# Reading a minibinder's interface with serine acetyltransferase

The target, a serine acetyltransferase from Flavobacteriaceae: MKKLKFYLKHYLMNSHLKRFEKIVLANHPEVVEDVQITYGLRGCDERKTNFSERFKHLMKYYPEFVYVFQWRTGLLKSSRLKSLFKYTDYQCKIFKSTKIEGGMACYHPYASVINAKNIGRNFEFRNSITIGNKSNDNRLIPTIGDNVKIGANACIIGDIKIGNNVIIGAGSIVVRDVPNNVVVAGNPARVIKALE

The starting binder, 85 residues long: GKRTPAERQQLLADNDRYNDEFIRLNGLSEEEFDDFAYDFLVQMQKLPEDDDTIDISGLSERQQRIFVGYVQYLRENGHLEKIMQ

Predicted complex (target, then binder):
């Protein structure tokens, strides 16, 4: 009976994944970009070239992608679906009001809190980050550009602008604007290296 | 025995096809079959271990009838023997 259980579970997953794929292609172009970026970042088999196979692979084997998928789409609507796809909320809170463009990826995002006006394309983050308001005022929240990577335990606070192609070092406290194409680190964070 | 990767993929494709056919032939909705399948999986997780132990008493009477018909359908098509190897 364990083998019947396996084949029945496989059927259930594939049935739901076919439906999810249709909804993603119709309504969630950002998820298409999330698949593209995460598939490459995870070193998956690049010989699988179609979206359908990449999407199904990530949903089956990469819990961080399942988290991103659920935050974007809300399609795991029941405890049954969450259990089937091994959804974990990581105790990570991305505010629904935060606009995040396609290509989001995360690694063990435990205990992260993300509240921003906008976050650009190819956003990458790790555990225990805080992106949030200053003085409990939601008008005073960050704007973040494209291709920003945030190391574990970093904080980004207030009505500040983070540019494009920025790396924020682990443990950094960012309370001022950050220009494009730099690495910042420290408390308070400062530019430590130019990129390009 | 050992299956090649191609034989495993065919077995999985056959499995999906037999399940779709069973649903259609028995006038089930996809939702009703999904509910049955999920509830069966939950019941099997409660069992101590052993592949030989089957207890479907936690399913509704309708779902128990679906299970019996499903297993018989898979057996009649020779698929049950293949997946139980």
């Amino acid at each position: 009976m364990k083998k019947l259980k396996f084949y029945l579970k496989h059927y259930l997953m594939n049935s739901h994944l076919k439906r999810f794929e249709k909804i993603v292609l119709a309504n969630h172009p950002e998820v298409v970009e999330d698949v593209q970026i995460t598939y490459g970042l995870r070193g998956c088999d690049e010989r699988k070239t179609n979206f359908s196979e990449r999407f199904k692979h990530l949903m089956k084997y990469y819990p961080e992608f399942v988290y991103v998928f659920q935050w974007r789409t809300g399609l795991l609507k029941s405890s049954r679906l969450k259990s089937l796809f091994k959804y974990t909320d990581y105790q990570c809170k991305i505010f629904k009001s935060t606009k995040i463009e396609g290509g989001m990826a995360c690694y063990h995002p435990y205990a992260s809190v993300i509240n921003a006006k906008n976050i650009g394309r190819n956003f990458e983050f790790r555990n225990s980050i805080t992106i949030g308001n200053k003085s409990n005022d939601n008008r005073l929240i960050p704007t973040i550009g494209d291709n920003v990577k945030i190391g574990a335990n970093a904080c980004i606070i207030g009505d500040i602008k983070i540019g494009n192609n920025v790396i924020i070092g682990a443990g950094s406290i960012v309370v001022r604007d950050v220009p494009n194409n730099v690495v910042v680190a420290g408390n308070p964070a400062r530019v430590i290296k130019a990129l390009e | 025995g050992k299956r090649t990767p191609a034989e495993r993929q065919q077995l999985l494709a056959d499995n999906d096809r037999y399940n779709d056919e069973f649903i259609r032939l028995n006038g089930l909705s996809e939702e009703e079959f999904d509910d049955f399948a999920y509830d069966f999986l939950v019941q099997m997780q409660k069992l101590p271990e052993d592949d030989d132990t089957i207890d479907i008493s936690g399913l509704s009477e309708r779902q128990q009838r679906i299970f019996v018909g499903y297993v018989q359908y898979l057996r009649e098509n020779g698929h049950l023997e293949k997946i139980m190897q």

The site spans the target's largely helical N-terminus, M1 to H16, and a helical patch around R80, mixing leucines and tyrosines with basic side chains. Binder helix 1 lies against target Y7 and Y11, while helix 2 covers target K5, L8 and L12 and reaches R80. Helices 3 and 4 add smaller contacts.

All structures and binding outcomes here come from computation, and none has been measured. Each trial edits the template, meaning the best design so far.

## The central leucines and their neighbors

Problem 1. What happens with N19E/A37E, in helices 1 and 2?

Solution. Predicted affinity falls sharply. In the template, binder N19 rests on target Y11, and A37 sits against target L8 and L12. The variant has no reliable placement, so new contacts are unknown, but burying a charge among leucines is plausibly costly.

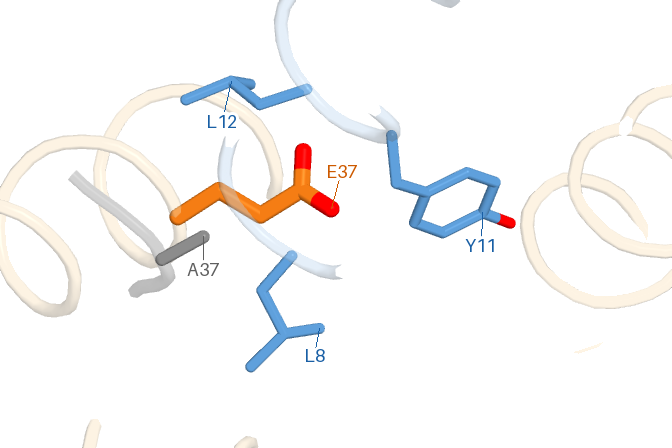
A37E beside target L8, Y11 and L12, with the old side chain gray, the new one orange and target residues blue. Here and below, any dashes link polar atoms that lie close in one sampled model; a bond that most other predictions lack is treated as absent in the text.

Problem 2. How does D35E/A37V, in helix 2, compare?

Solution. It ranks lower. E35 preserves the salt bridge to target R80, but V37 touches target L12 without L8. The binder shifts, and its own L11 and L12 leave target Y7 for Y11. That rearrangement may be the cost, though neither edit can be singled out.

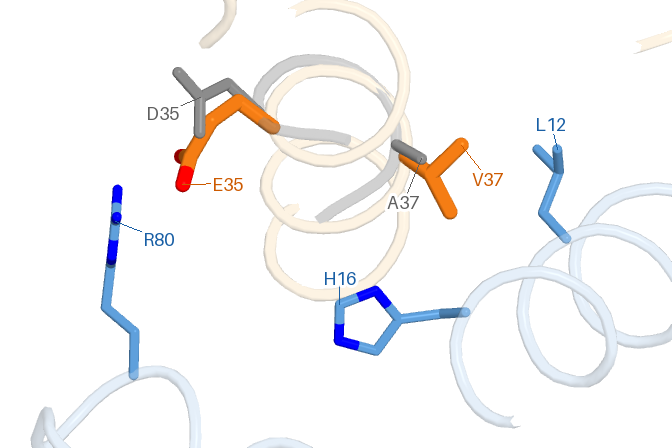
D35E/A37V near target L12, H16 and R80, with the old binder overlaid on the new pose.

Problem 3. What about N19V/D34Y, in helices 1 and 2?

Solution. Predicted affinity rises, and this becomes the template. V19 retains asparagine's contact with target Y11. Where D34 meets only target L12, Y34 spreads across Y11, L12, S15 and H16. A ring probably suits that surface better than a carboxylate, although V19 may also contribute.

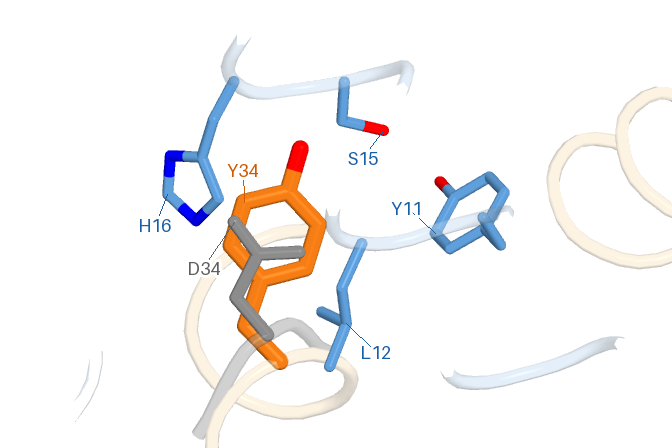
D34Y with target Y11, L12, S15 and H16.

## Around target R80

Problem 4. Where does D39L/I83N, in helices 2 and 4, rank?

Solution. Far lower. In the template, D39 pairs with target R80 and I83 leans on target Y7. Leucine cannot form that salt bridge, and asparagine is a poorer nonpolar partner. Either could matter, but the variant yields no dependable pose to inspect.

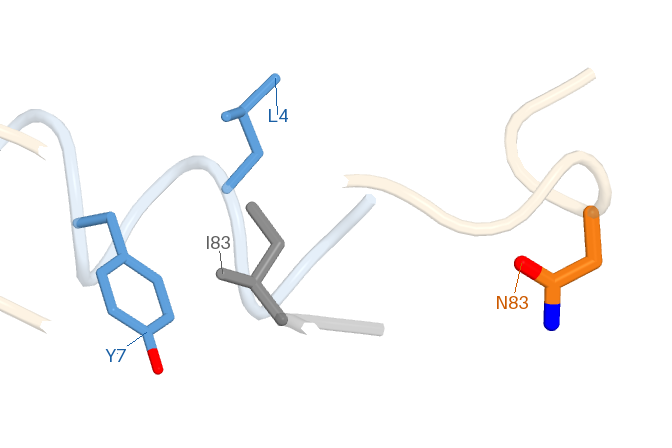
I83N near target L4 and Y7, with the variant overlaid on the earlier pose.

Problem 5. What follows from Y38V/D39H, neighbors in helix 2?

Solution. The pair is predicted to destabilize the complex greatly. Y38 contacts target L12, R80 and L84 and hydrogen-bonds to H16, whereas the shorter V38 reaches only L12 and R80. H39 gives up the salt bridge and finds no lasting partner. Both losses likely loosen this patch.

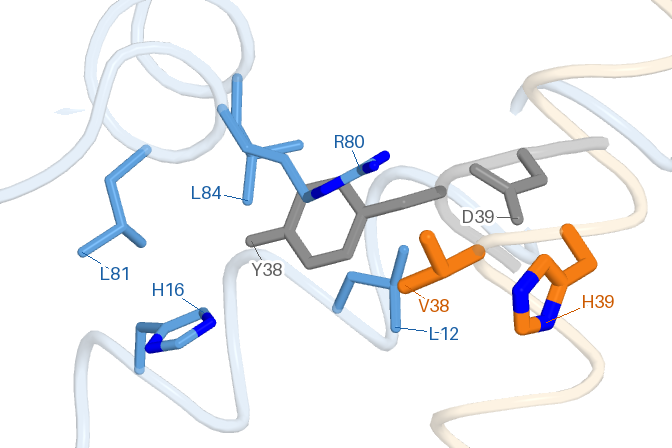
Y38V/D39H with target L12, H16, R80, L81 and L84.

Problem 6. How does A37V/V42E fare along the same helix?

Solution. It outperforms the template in silico, and both edits carry forward. A37 by now touches only target L12, and V37 adds L8. V42 has no stable contact, while E42 forms a salt bridge to target R80. Since A37V also appears in trial 2, either its value depends on context or E42 supplies the gain.

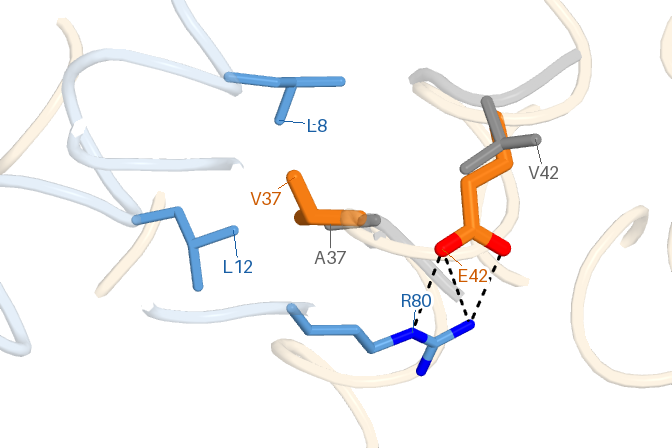
A37V/V42E with target L8, L12 and R80.

## Along helix 2 and beyond

Problem 7. What do two new rings, D20W/M44Y in helices 1 and 2, do?

Solution. Predicted affinity decreases steeply. M44 only grazes target K5, and Y44 settles against both M1 and K5. However, W20 loses aspartate's hydrogen bond and packing with target Y11, which may outweigh the added contact.

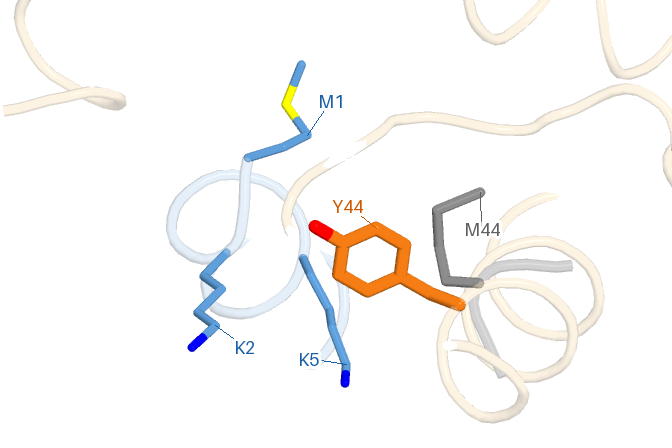
M44Y with target M1, K2 and K5.

Problem 8. And F40N/E49Q, in helix 2 and the following loop?

Solution. This variant ranks far lower. F40 covers target K5 and L8, while N40 holds neither. The backbone hydrogen bond from position 49 to target K2 survives, so losing the ring's nonpolar surface is the likelier cause.

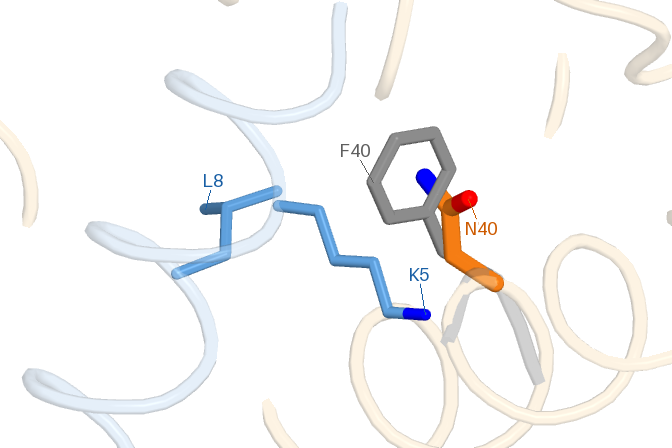
F40N with target K5 and L8.

Problem 9. Which way does Y38W/K46I, in helix 2, move the prediction?

Solution. Predicted affinity falls a long way. Position 46 makes no lasting target contact in either form. W38 retains tyrosine's packing and adds target L81, but loses the hydrogen bond to target H16. Extra bulk may not replace a well-placed hydroxyl.

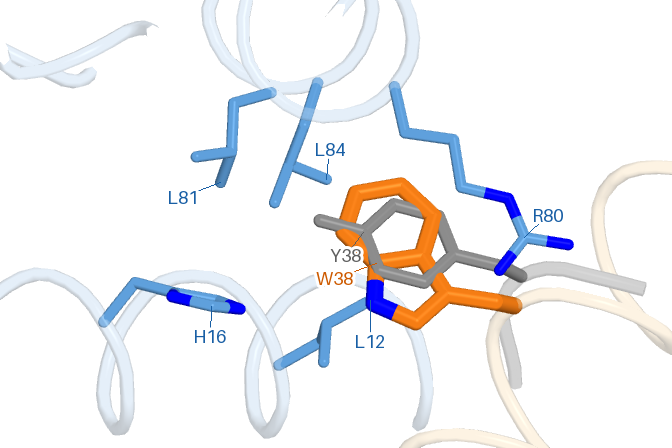
Y38W with target L12, H16, R80, L81 and L84.

Problem 10. What comes of F33T/D51Y, in helix 2 and the loop after it?

Solution. It underperforms in silico. F33 lies against target L8 and Y11, whereas T33 merely brushes Y11. Y51 only skims target K2, losing the backbone hydrogen bond that D51 makes. Either thinned contact could be responsible.

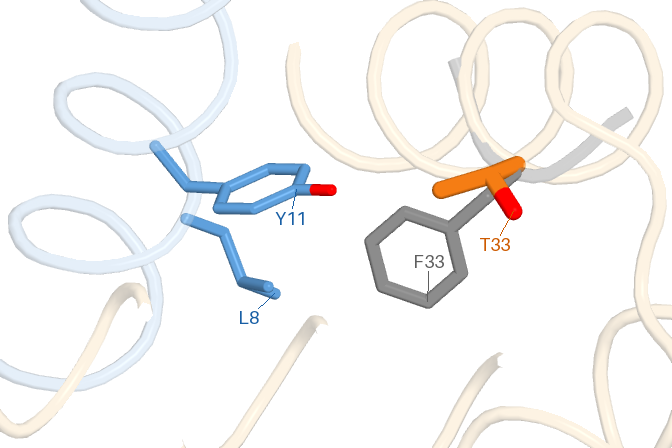
F33T with target L8 and Y11.

Problem 11. How about D35Y/I83W, in helices 2 and 4?

Solution. These edits are predicted to destabilize the complex strongly. Position 35 hardly reaches target R80 before or after. W83 keeps isoleucine's contact with target Y7 but drops K3, and binder D20 and Y34 lose packing on target Y11 and H16, respectively. These modest changes do not fully explain so large a fall.

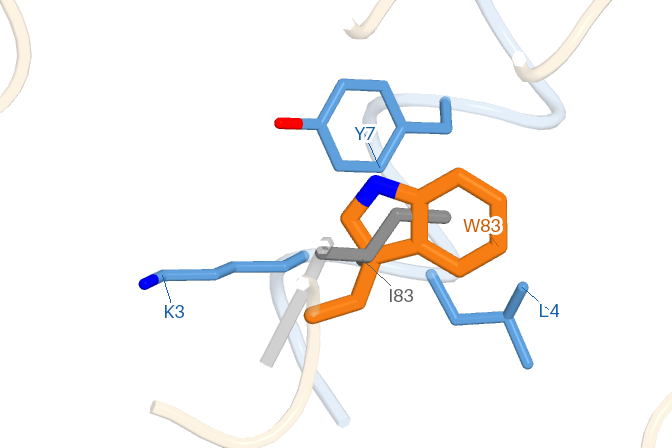
I83W with target K3, L4 and Y7.

## From target L8 to H16 and R80

Problem 12. What is the effect of D39S/Y70L, in helices 2 and 3?

Solution. Predicted affinity increases, giving a new template. S39 trades the salt bridge with target R80 for a hydrogen bond, and L70 touches target L8 as tyrosine does. Binder F33 and F36 lose that leucine, while N15 regains a hydrogen bond to the target Y7 backbone. That bond also returns in several lower-ranked variants, so the contacts leave this gain unexplained.

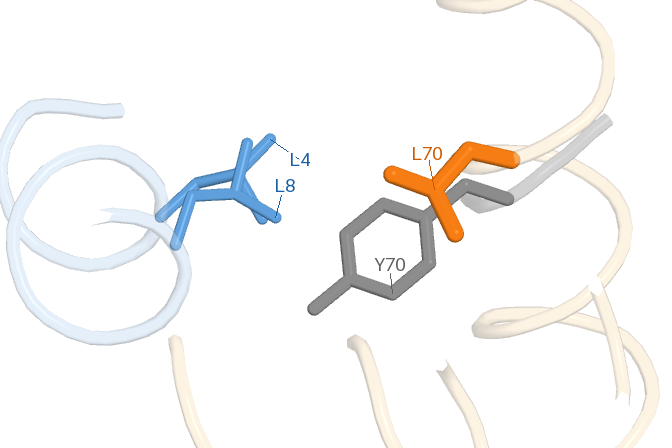
Y70L with target L4 and L8.

Problem 13. Where does Y34F/Y38L, in helix 2, land?

Solution. It ranks lower. F34 keeps tyrosine's contacts with target L12, S15 and H16. L38 retains target L12 and R80 but loses L84 and the hydrogen bond to H16, making position 38 the stronger suspect.

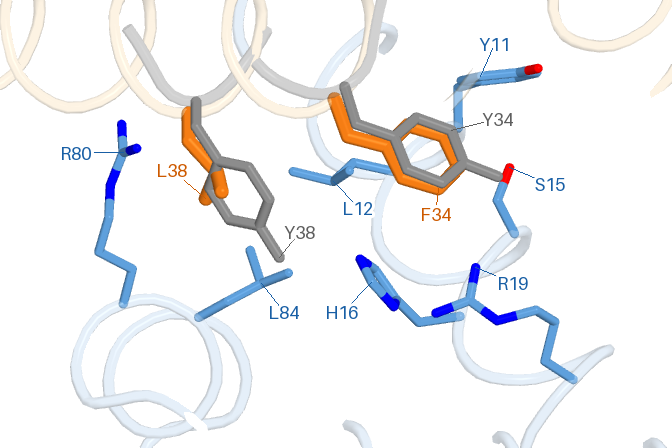
Y34F/Y38L with target Y11, L12, S15, H16, R19, R80 and L84.

Problem 14. What if the pair is Y38L/S39D instead?

Solution. Predicted affinity decreases. L38 sheds the same contacts, and the salt bridge that D39 restores to target R80 does not rescue it. Both trials point toward tyrosine at 38, although neither isolates that edit.

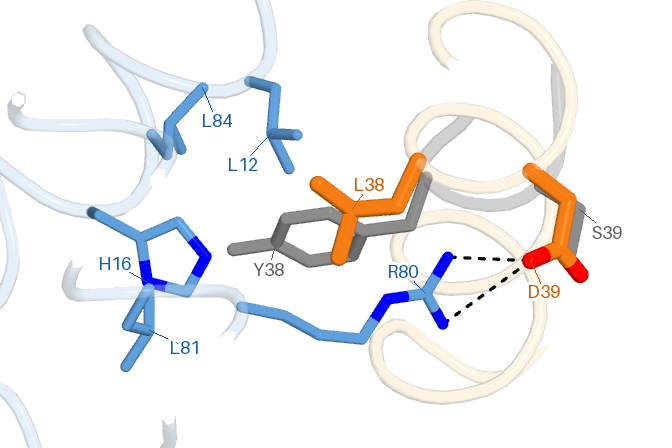
Y38L/S39D with target L12, H16, R80, L81 and L84.

## Helix 1 and the target's tyrosines

Problem 15. How does L12Q/N15E, in binder helix 1, perform?

Solution. It underperforms the template in silico. Binder L12 nestles against target F6, Y7 and H10, while Q12 keeps only Y7. E15 still touches and hydrogen-bonds to target Y7, but binder D16 loses its bond to target H10. Those rings probably favor a nonpolar partner at binder position 12.

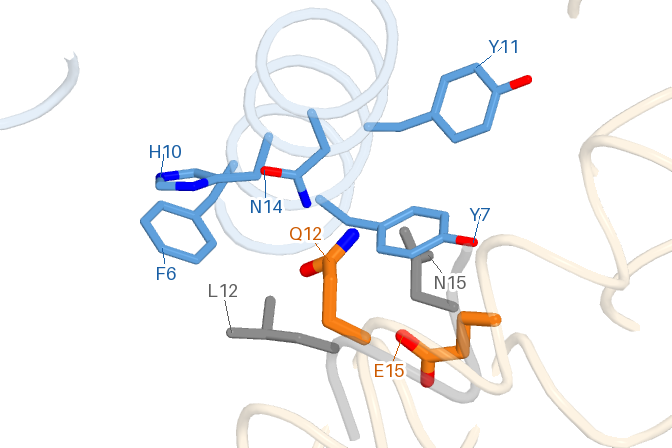
L12Q/N15E with target F6, Y7, H10, Y11 and N14.

Problem 16. What does V19A/S39Y, in helices 1 and 2, bring?

Solution. Predicted affinity falls steeply. In the template, V19 rests on target Y11 and S39 hydrogen-bonds to target R80. Alanine offers less surface and tyrosine might crowd the arginine, but without a trustworthy pose both ideas remain conjecture.

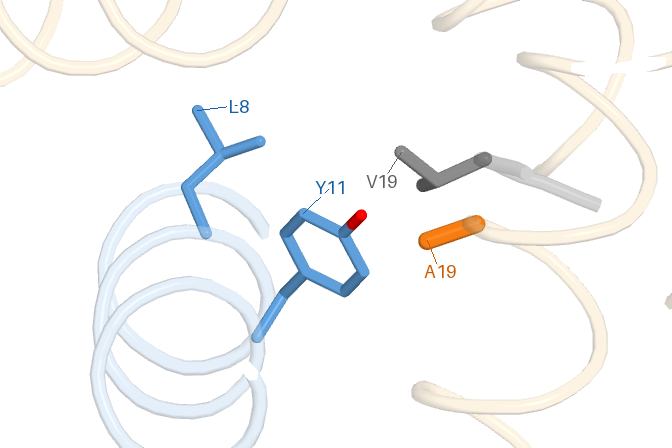
V19A with target L8 and Y11.

## The whole interface

The best design comes from trial 12 and carries N19V/D34Y/A37V/D39S/V42E/Y70L. It ranks far higher than the start, with a confidently predicted interface.

Its sequence: GKRTPAERQQLLADNDRYVDEFIRLNGLSEEEFYDFVYSFLEQMQKLPEDDDTIDISGLSERQQRIFVGLVQYLRENGHLEKIMQ

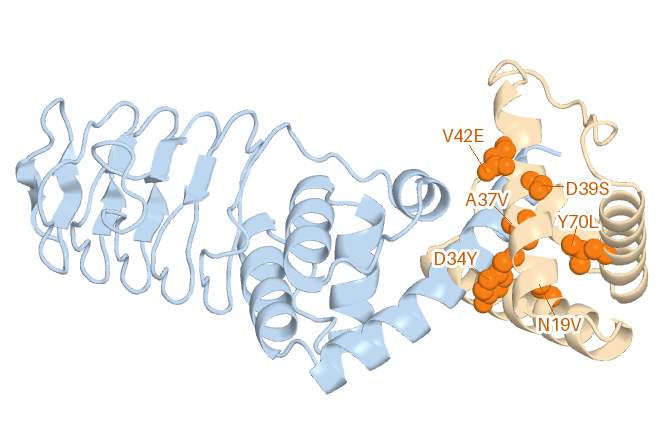
The final complex, with the target pale blue, the binder pale orange and side chains that differ from the start as orange spheres.

What does this target want? Because edits come in pairs, individual preferences are inferred. The predictions favor nonpolar cover for its N-terminal helical stretch: binder L12 and I83 on target Y7, V19 and F33 on target Y11, and V37, F40 and L70 on target L8. They also favor a ring at binder position 34, tyrosine at 38 to reach target H16 and L84, and D20 to hydrogen-bond with target Y11. Around target R80, they favor acidic or small polar partners, namely D35, S39 and E42.

They disfavor designs with a charge at binder position 37, polar replacements at 12, 33, 40 or 83, bulky residues at 39, or tryptophan at 20, 38 or 83.